Researcher: The target is immunity protein 7 of a polymorphic toxin system from Oryzihumus leptocrescens: MPAGGHPDPTAYRAVEGRLRAATDRGAVLDDPSDTELLGLLEDIDAGEGSCLIVERLDDRSGQTYVQVLRTEADPGWEVEHRAGSPERHFHTVVGDIESAHHLVAGWALDRPDWLGSVPWTRVEFNP

The starting binder is an antibody Fv, numbered sequentially along each chain: VH: EVKLVESGPELKKPGETVKISCKASGFYFLITFINWVKQAPGKGLKWMGWIRAGTGVTTYADDFKGRFAFSLETSASTAYLQINNLKNEDTATYFCARALMIQRALDYWGQGTTLTVSS VL: DIVMTQAPATLSVTPGDRVSLSCRASQSVGNALYWYQQKSHESPRLLLKYISKLQSGIPSRFSGSGSGSDFTLTINSVEPEDVGMYYCQNISETTMTFGGGTKLEIK

Co-folded model of the target and the binder:
């Protein structure tokens, strides 16, 4: 659903968001906007922490989220998302903050093109 | 400054119960997992399990299912390890350690709590 | 269950030596492989993440390599302060498994 209103019933009613963005330095934003997500990533890029996690709180199991880690390795941004279970945990690496923001905001705001925009590797946590 | 501060040394007898605390400061407690690690005298590190600070969800290693319980006091940014029906083999140092992201490295550790169980 | 085997159990070295510590998994594992150092009477500290990524604040003489079931921690030029225990760790979704450790000591 794009930011702002549209004609379906959801657009005309208050839609209760269920996202929480948090950084390791203690910034917390509920239902963050695209611009607010960029701001958190810019803070990390400037040295204010190293990671951002955005969770869907309506999944009370805590298994639906995206996370970003700023690293000193090249490329400098690791992005992971979990789609409801450990078997659906995916990792990619991107070279710039714009690409990291595209993935995080795309996931958070349910945009159609973020998932296919990069090659994801499924993370296997099995013994 | 990120810190995990554990409660002081414990001297116990078999059959008793101990509760070790791990107080976190300098970071957002609720996005972390608190792991517990046992180190018996002269031995290596043995992972006991974790508790997710935001939800209270726990996972225990097989050897630590039963007499061991993890809990939280989130208003105090504190995790607890309780060991019931203590045995001599529970004599060890117990560490708490933080993981900021699910299944990631243990990047900060408490100082360890020494537990001695003897008759 | 995964068993992590470290070799040698004890390694006696001279400062300046290049040394390698082995960590072998009982089956092929992913890339969630970590290394920790524990000096005498201290808590462990994280050295390396994801096989080879150096933790912030760790000297560059430490490096990691490997894949599959065979992993190596290398110290390019051992310093006296490197004395202690070294543990590898594999992480699965539900468990974490430490190796038995390698003791590094000065001759």
């Amino acid at each position: 659903m794009p930011a702002g209103g549209h004609p379906d019933p959801t657009a005309y009613r208050a839609v209760e968001g269920r996202l929480r963005a948090a950084t390791d330095r203690g910034a917390v934003l509920d239902d963050p906007s695209d611009t607010e997500l960029l701001g958190l990533l810019e803070d990390i890029d400037a040295g204010e922490g190293s990671c951002l996690i955005v969770e869907r709180l309506d999944d009370r199991s805590g298994q639906t989220y995206v996370q970003v880690l700023r690293t000193e390795a090249d490329p400098g941004w690791e992005v992971e998302h979990r789609a409801g279970s450990p078997e659906r945990h995916f990792h990619t690496v991107v070279g710039d903050i714009e690409s990291a923001h595209h993935l995080v905001a795309g996931w958070a705001l349910d945009r159609p093109d973020w998932l296919g925009s990069v090659p994801w590797t499924r993370v296997e946590f099995n013994p | 400054e990120v810190k995990l501060v554990e409660s002081g040394p414990e001297l116990k007898k078999p059959g008793e119960t101990v509760k070790i605390s791990c107080k976190a400061s300098g970071f957002y407690f609720l996005i972390t997992f608190i792991n517990w690690v046992k180190q018996a005298p002269g031995k290596g590190l043995k992972w006991m399990g974790w508790i997710r600070a935001g939800t209270g969800v726990t996972t225990y290693a097989d050897d630590f299912k039963g007499r061991f319980a993890f809990s939280l006091e989130t208003s105090a940014s504190t995790a607890y390890l309780q060991i019931n029906n203590l045995k001599n083999e529970d004599t060890a140092t117990y560490f708490c350690a933080r993981a900021l992201m699910i299944q990631r490295a243990l990047d900060y550790w408490g100082q360890g709590t020494t537990l001695t169980v003897s008759s | 269950d995964i068993v992590m085997t470290q070799a040698p159990a004890t390694l006696s070295v001279t400062p300046g030596d290049r040394v390698s510590l082995s960590c072998r998994a009982s089956q092929s594992v992913g890339n969630a492989l970590y290394w920790y150092q524990q000096k005498s009477h201290e808590s462990p500290r994280l050295l390396l993440k994801y096989i080879s990524k150096l933790q912030s604040g760790i000297p560059s003489r430490f490096s990691g390599s490997g894949s599959g079931s065979d992993f190596t921690l290398t110290i390019n030029s051992v310093e006296p302060e490197d004395v202690g225990m070294y543990y590898c760790q594999n992480i699965s979704e539900t468990t974490m498994t430490f190796g038995g450790g390698t003791k590094l000591e000065i001759k």

How does it sit?

Modeller: Both the structures and the binding outcomes drawn from them are computed, not measured. The Fv lies across the target's strands and neighbouring loops. Heavy Y28 rests against target A22, G26 and V28, while heavy I31, L100, I102 and Q103 meet target I53, C51, Y65 and F125, respectively. Salt bridges join heavy R52 to target E55, heavy R104 to target E80, and light E93 to target R82. Light Y50 hydrogen-bonds to target E80.

Researcher: What does heavy Y28→M / heavy R52→Y / light E93→D do?

Modeller: It is predicted to bind more weakly. Methionine removes the aromatic ring beside target V28, tyrosine cannot supply the charge facing target E55, and aspartate shortens the reach toward target R82. No reliable pose emerges, so any of these could matter.

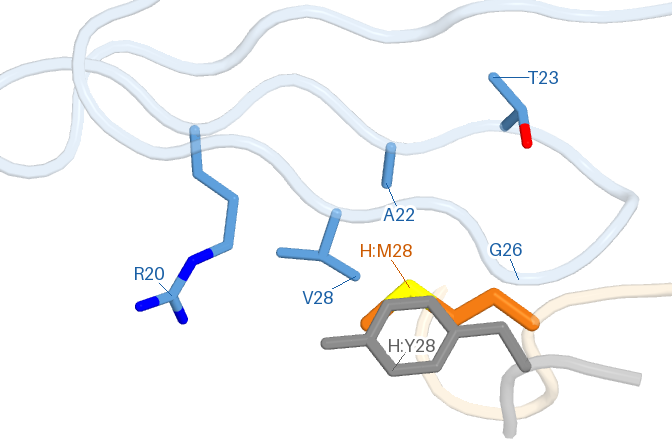
Heavy Y28→M near target A22, G26 and V28, with the old side chain gray, the new one orange and target residues blue. Throughout, dashed lines are the polar contacts of just the one model drawn; the text goes by what most predictions agree on, which may be fewer bonds.

Researcher: And light Q27→D / I91→V / E93→D?

Modeller: Computed binding stays about level, and the start remains the incumbent. Light D93 preserves the salt bridge to target R82 and the contact with P86. Light 91 only grazes target F125 with either side chain, and light 27 has no lasting partner.

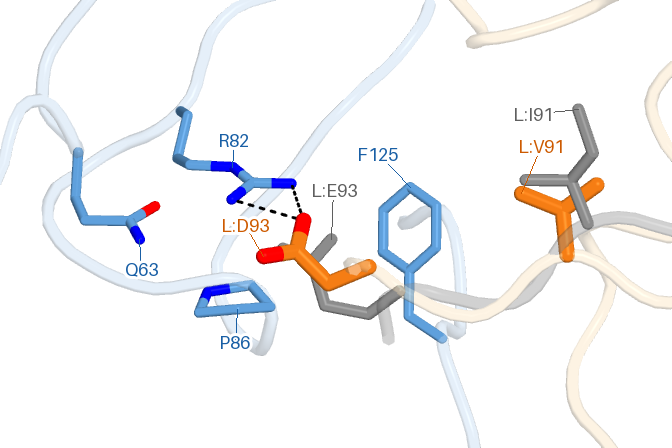
Light E93→D / I91→V beside target R82, P86 and F125.

Researcher: How about heavy R52→S / I102→L?

Modeller: Computed binding goes down, with no dependable pose. Serine is too short and neutral to bridge to target E55, while leucine shifts the branching of the side chain that met target Y65. Their effects cannot be separated.

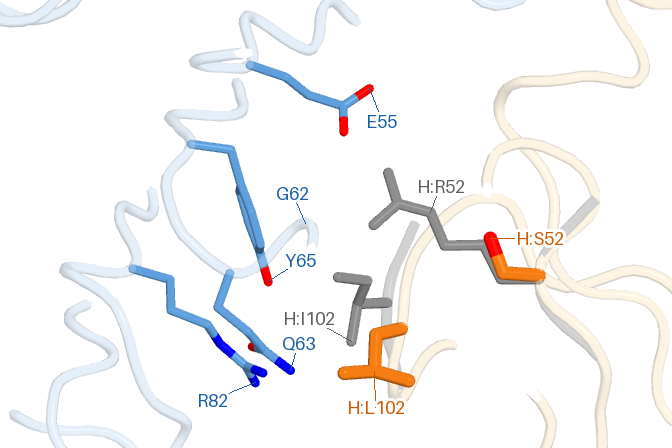
Heavy I102→L / R52→S laid onto the incumbent's pose, near target E55 and Y65.

Researcher: What happens with heavy R52→I / L100→I?

Modeller: This candidate is predicted to bind worse, and its placement is uncertain. Target E55 again loses its positive partner, and isoleucine, branching nearer the backbone, may fit target C51 less well than leucine.

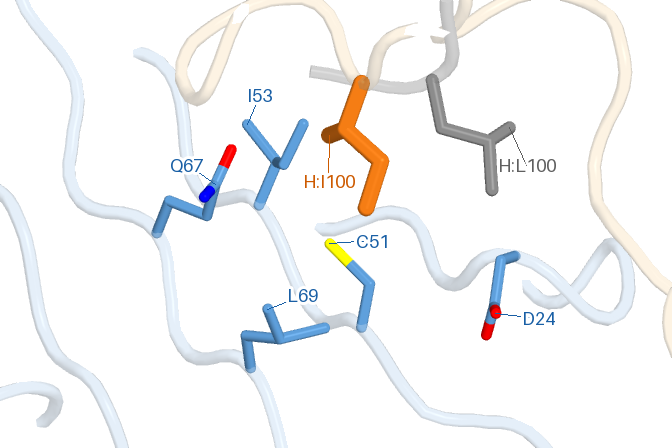
Heavy L100→I among target C51, I53 and L69.

Researcher: What about just light I91→V / E93→D, in CDR-L3?

Modeller: The pair is predicted to bind more weakly. Both side chains shorten, near target F125 and R82 respectively, and no convincing pose remains. The same pair is tolerated alongside light Q27→D, a difference the contacts do not explain.

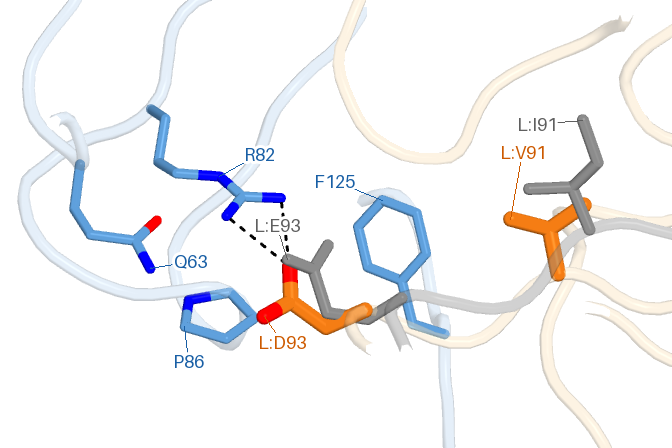
Light E93→D / I91→V with target R82, P86 and F125.

Researcher: How does heavy F27→I, in CDR-H1, fare?

Modeller: Computed binding drops, and the pose becomes unreliable. The phenylalanine only brushes target D24, so its ring may matter more for supporting the loop that presents heavy Y28 and I31.

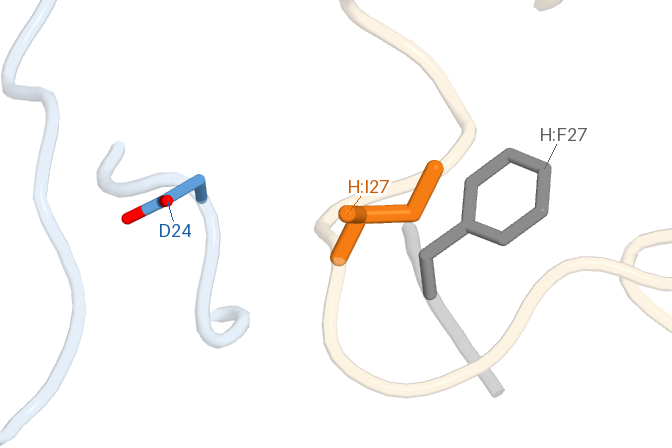
Heavy F27→I beside target D24.

Researcher: And light S28→G / S92→V?

Modeller: It is predicted to bind worse, without a settled pose. Light S28 has no persistent contact, though glycine could loosen CDR-L1. Light S92 lies against target N126, where a branched, nonpolar valine may be a poorer match.

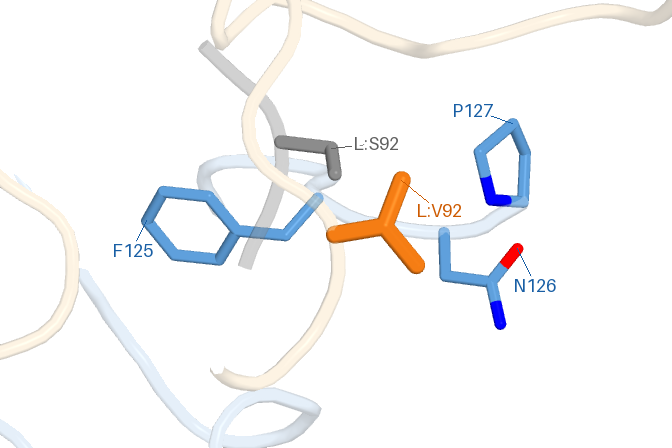
Light S92→V near target F125, N126 and P127.

Researcher: What comes of heavy Y28→T / heavy R52→L / light Y50→H?

Modeller: Computed binding falls. Threonine offers less surface to target A22 and V28, leucine cannot pair with target E55's charge, and histidine may not reach target E80 as tyrosine does. With no trustworthy pose, these remain inferences.

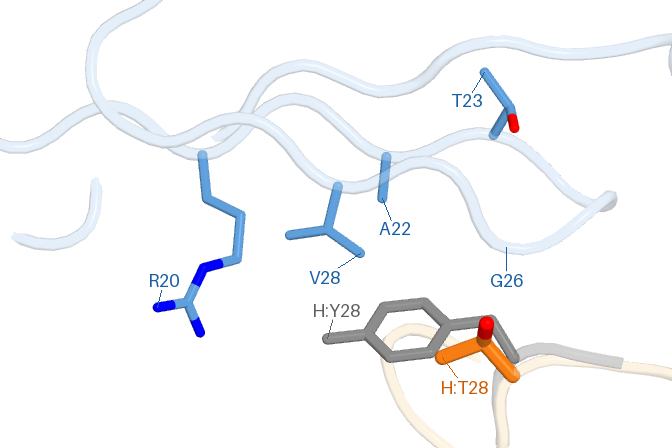
Heavy Y28→T laid onto the incumbent's pose, near target A22, G26 and V28.

Researcher: What about heavy Y28→N / L100→F?

Modeller: This one is predicted to bind more weakly and cannot be placed reliably. A small amide replaces the ring against target V28, while a bulky ring might crowd target C51. The start is still the incumbent.

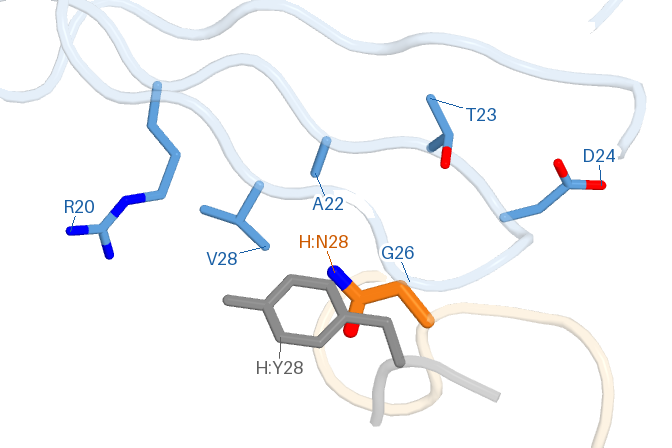
Heavy Y28→N with target A22, G26 and V28.

Researcher: How does heavy M101→Q / light K53→L compare?

Modeller: It is predicted to bind more tightly and becomes the incumbent. In CDR-H3, methionine only skims target Q67, whereas glutamine settles against target Y65. In CDR-L2, lysine hardly meets target E78, but leucine lies against it, suggesting that fit may count for more than charge there. Heavy Q103 also gains a hydrogen bond to target R82, and heavy R104 nestles against target E80. Neither replacement can take sole credit.

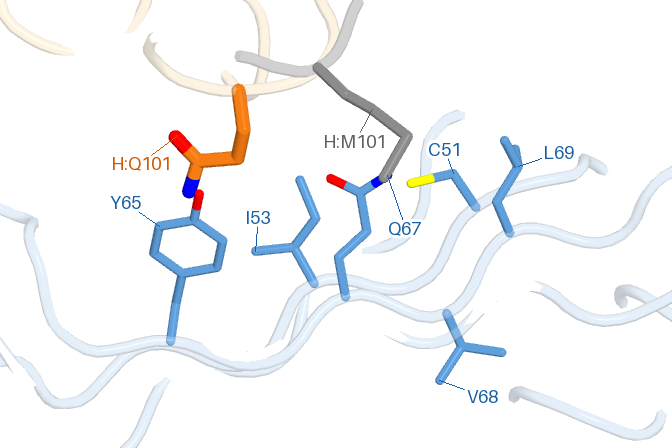
Heavy M101→Q among target I53, Y65 and Q67.

Researcher: On that incumbent, what does heavy T55→N do?

Modeller: Computed binding probably goes down, so threonine stays. Its faint touch on target P9 from CDR-H2 disappears with asparagine. A backbone hydrogen bond between light N31 and target E124 also goes, for no evident local reason.

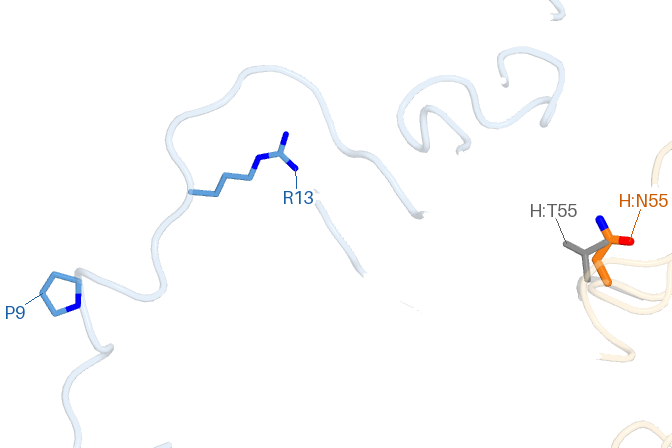
Heavy T55→N near target P9 and R13.

Researcher: And heavy Q103→D / light I91→V?

Modeller: It is predicted to bind far worse, with no credible pose. In the incumbent, both residues lean on target F125, and heavy Q103 hydrogen-bonds to target R82. Shortening both may uncover that ring, and aspartate brings negative charge near target E80.

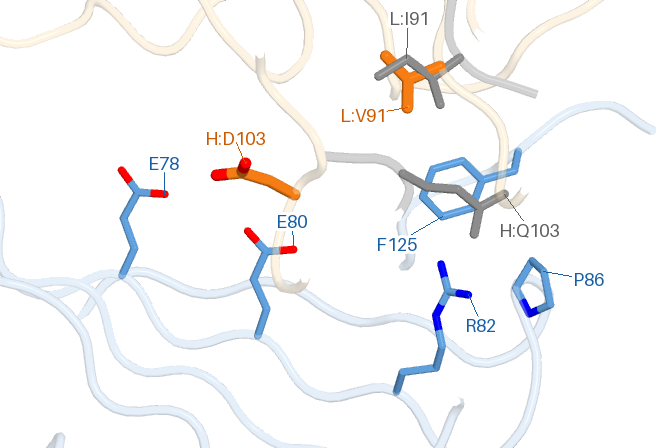
Heavy Q103→D / light I91→V laid onto the incumbent's pose, near target E80, R82 and F125.

Researcher: What about heavy L100→F / light G30→N / light L53→V?

Modeller: Computed binding falls sharply, leaving the pose unresolved. Phenylalanine may crowd target C51, asparagine adds bulk where glycine grazes target E124 and N126, and valine has less reach toward target E78. Which matters most is unclear.

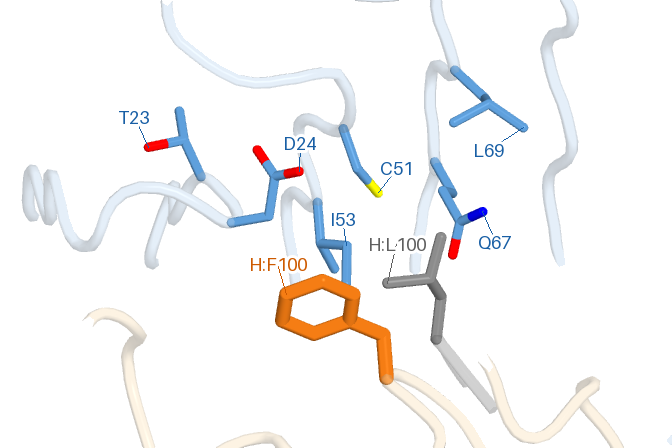
Heavy L100→F among target C51, I53 and L69.

Researcher: How does heavy R104→S / light A32→V / light E93→T fare?

Modeller: It is predicted to bind far more tightly, and all three replacements carry forward. Light V32 reaches target E124 as well as the F125 that alanine touches. In the outgoing incumbent, light E93 no longer bridges to target R82 and sits near the like-charged target E87. Threonine plausibly relieves that repulsion, while keeping the backbone hydrogen bond with target N126 and adding a side-chain bond to that residue's backbone.

Heavy S104 gives up arginine's salt bridge to target E80 and hydrogen bond to target Q67. Heavy I31 also lets go of target I53, and light N31 loses contacts with target V123 and E124. The gain belongs to the combination, so serine itself may or may not help.

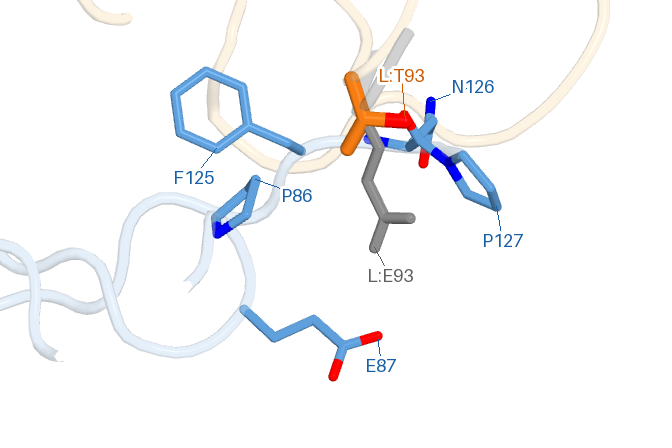
Light E93→T beside target P86, E87, N126 and P127.

Researcher: What does light Y50→P / L53→Q / S92→R do?

Modeller: This candidate is predicted to bind much more weakly and has no dependable pose. Proline removes the hydrogen bond to target E80 and the ring lying against target H91 and V123, and may distort CDR-L2. Glutamine changes the nonpolar surface facing target E78, while arginine may be too large beside target N126.

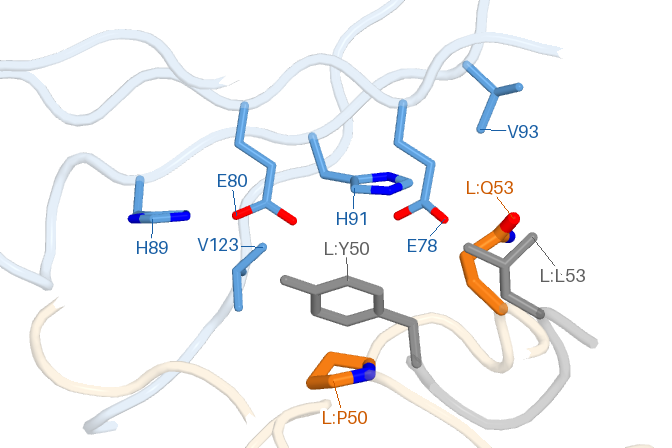
Light Y50→P / L53→Q near target E78, E80, H91 and V123.

Researcher: And light V32→A / I91→V?

Modeller: Computed binding goes down steeply, so the incumbent stands. Alanine keeps target F125 but loses E124, while light 91 still only brushes F125. Heavy Q103 loses its bond to target R82, light T93 leaves target P86, and light S92 trades close packing with target N126 for a backbone hydrogen bond. Trimming both side chains may loosen this whole patch.

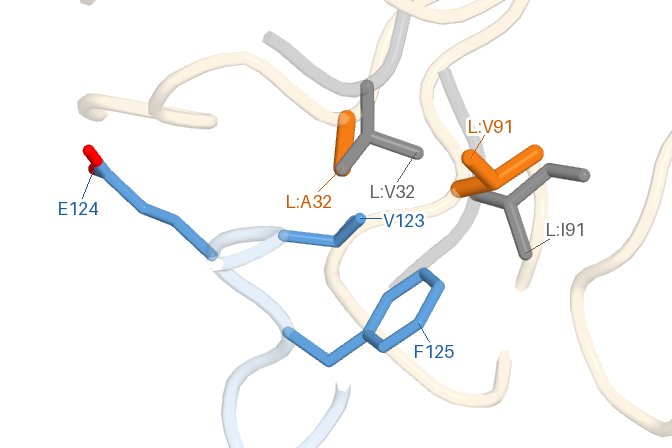
Light V32→A / I91→V with target V123, E124 and F125.

Researcher: What about heavy G54→A, in CDR-H2?

Modeller: Computed binding goes up, and this becomes the incumbent. Neither residue makes lasting contact with the target, but heavy I31 regains target I53. Alanine restricts the backbone more than glycine, so it may help indirectly by steadying the loop.

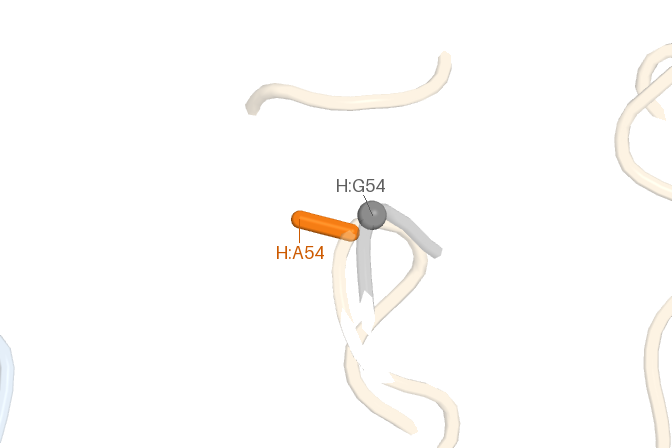
Heavy G54→A, with no target residue close enough to be drawn.

Researcher: Which design comes out best overall?

Modeller: The one carrying heavy G54→A / M101→Q / R104→S and light A32→V / K53→L / E93→T. It is predicted to bind far better than the start, with a confidently modelled interface: VH: EVKLVESGPELKKPGETVKISCKASGFYFLITFINWVKQAPGKGLKWMGWIRAATGVTTYADDFKGRFAFSLETSASTAYLQINNLKNEDTATYFCARALQIQSALDYWGQGTTLTVSS VL: DIVMTQAPATLSVTPGDRVSLSCRASQSVGNVLYWYQQKSHESPRLLLKYISLLQSGIPSRFSGSGSGSDFTLTINSVEPEDVGMYYCQNISTTTMTFGGGTKLEIK

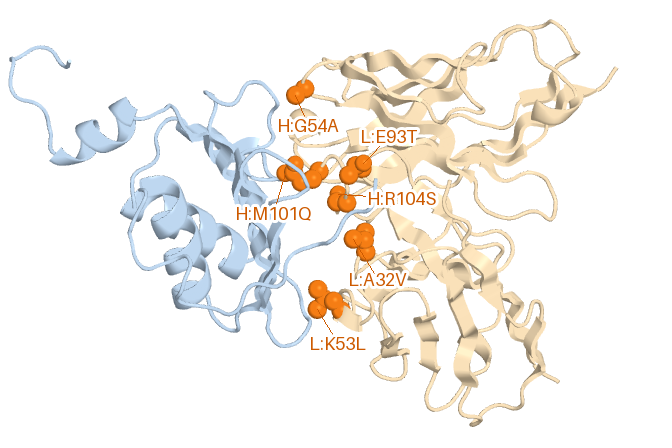
The whole final complex, with the target pale blue, the binder pale orange and side chains that differ from the start as orange spheres.

Researcher: What does this target want from a binder?

Modeller: The predictions favor nonpolar cover on the strands, with aromatic heavy Y28 over target G26 and V28, and aliphatic heavy I31 and L100 at target I53 and C51. Beside these, they favor neutral amides that both pack and hydrogen-bond: heavy Q101 at target Y65 and Q67, and heavy Q103 at target R82 and F125. Heavy A54 seems to help from outside the interface.

On the light chain, they favor Y50's ring and hydroxyl at target E80, H91 and V123, and L53 against target E78 and V93, with light K49 supplying the salt bridge to E78. Along the target's C-terminal loop, light V32 covers target E124 and F125, small light S92 meets target N126, and polar light N31 and T93 bond to the backbone.

They argue against replacing heavy F27 with isoleucine, probably against asparagine at heavy 55, and tentatively against an acid near target E87. Candidates that replace heavy Y28, R52, L100 or Q103, or light Y50 or S92, are all predicted to bind worse, though each carries other replacements that may share the blame.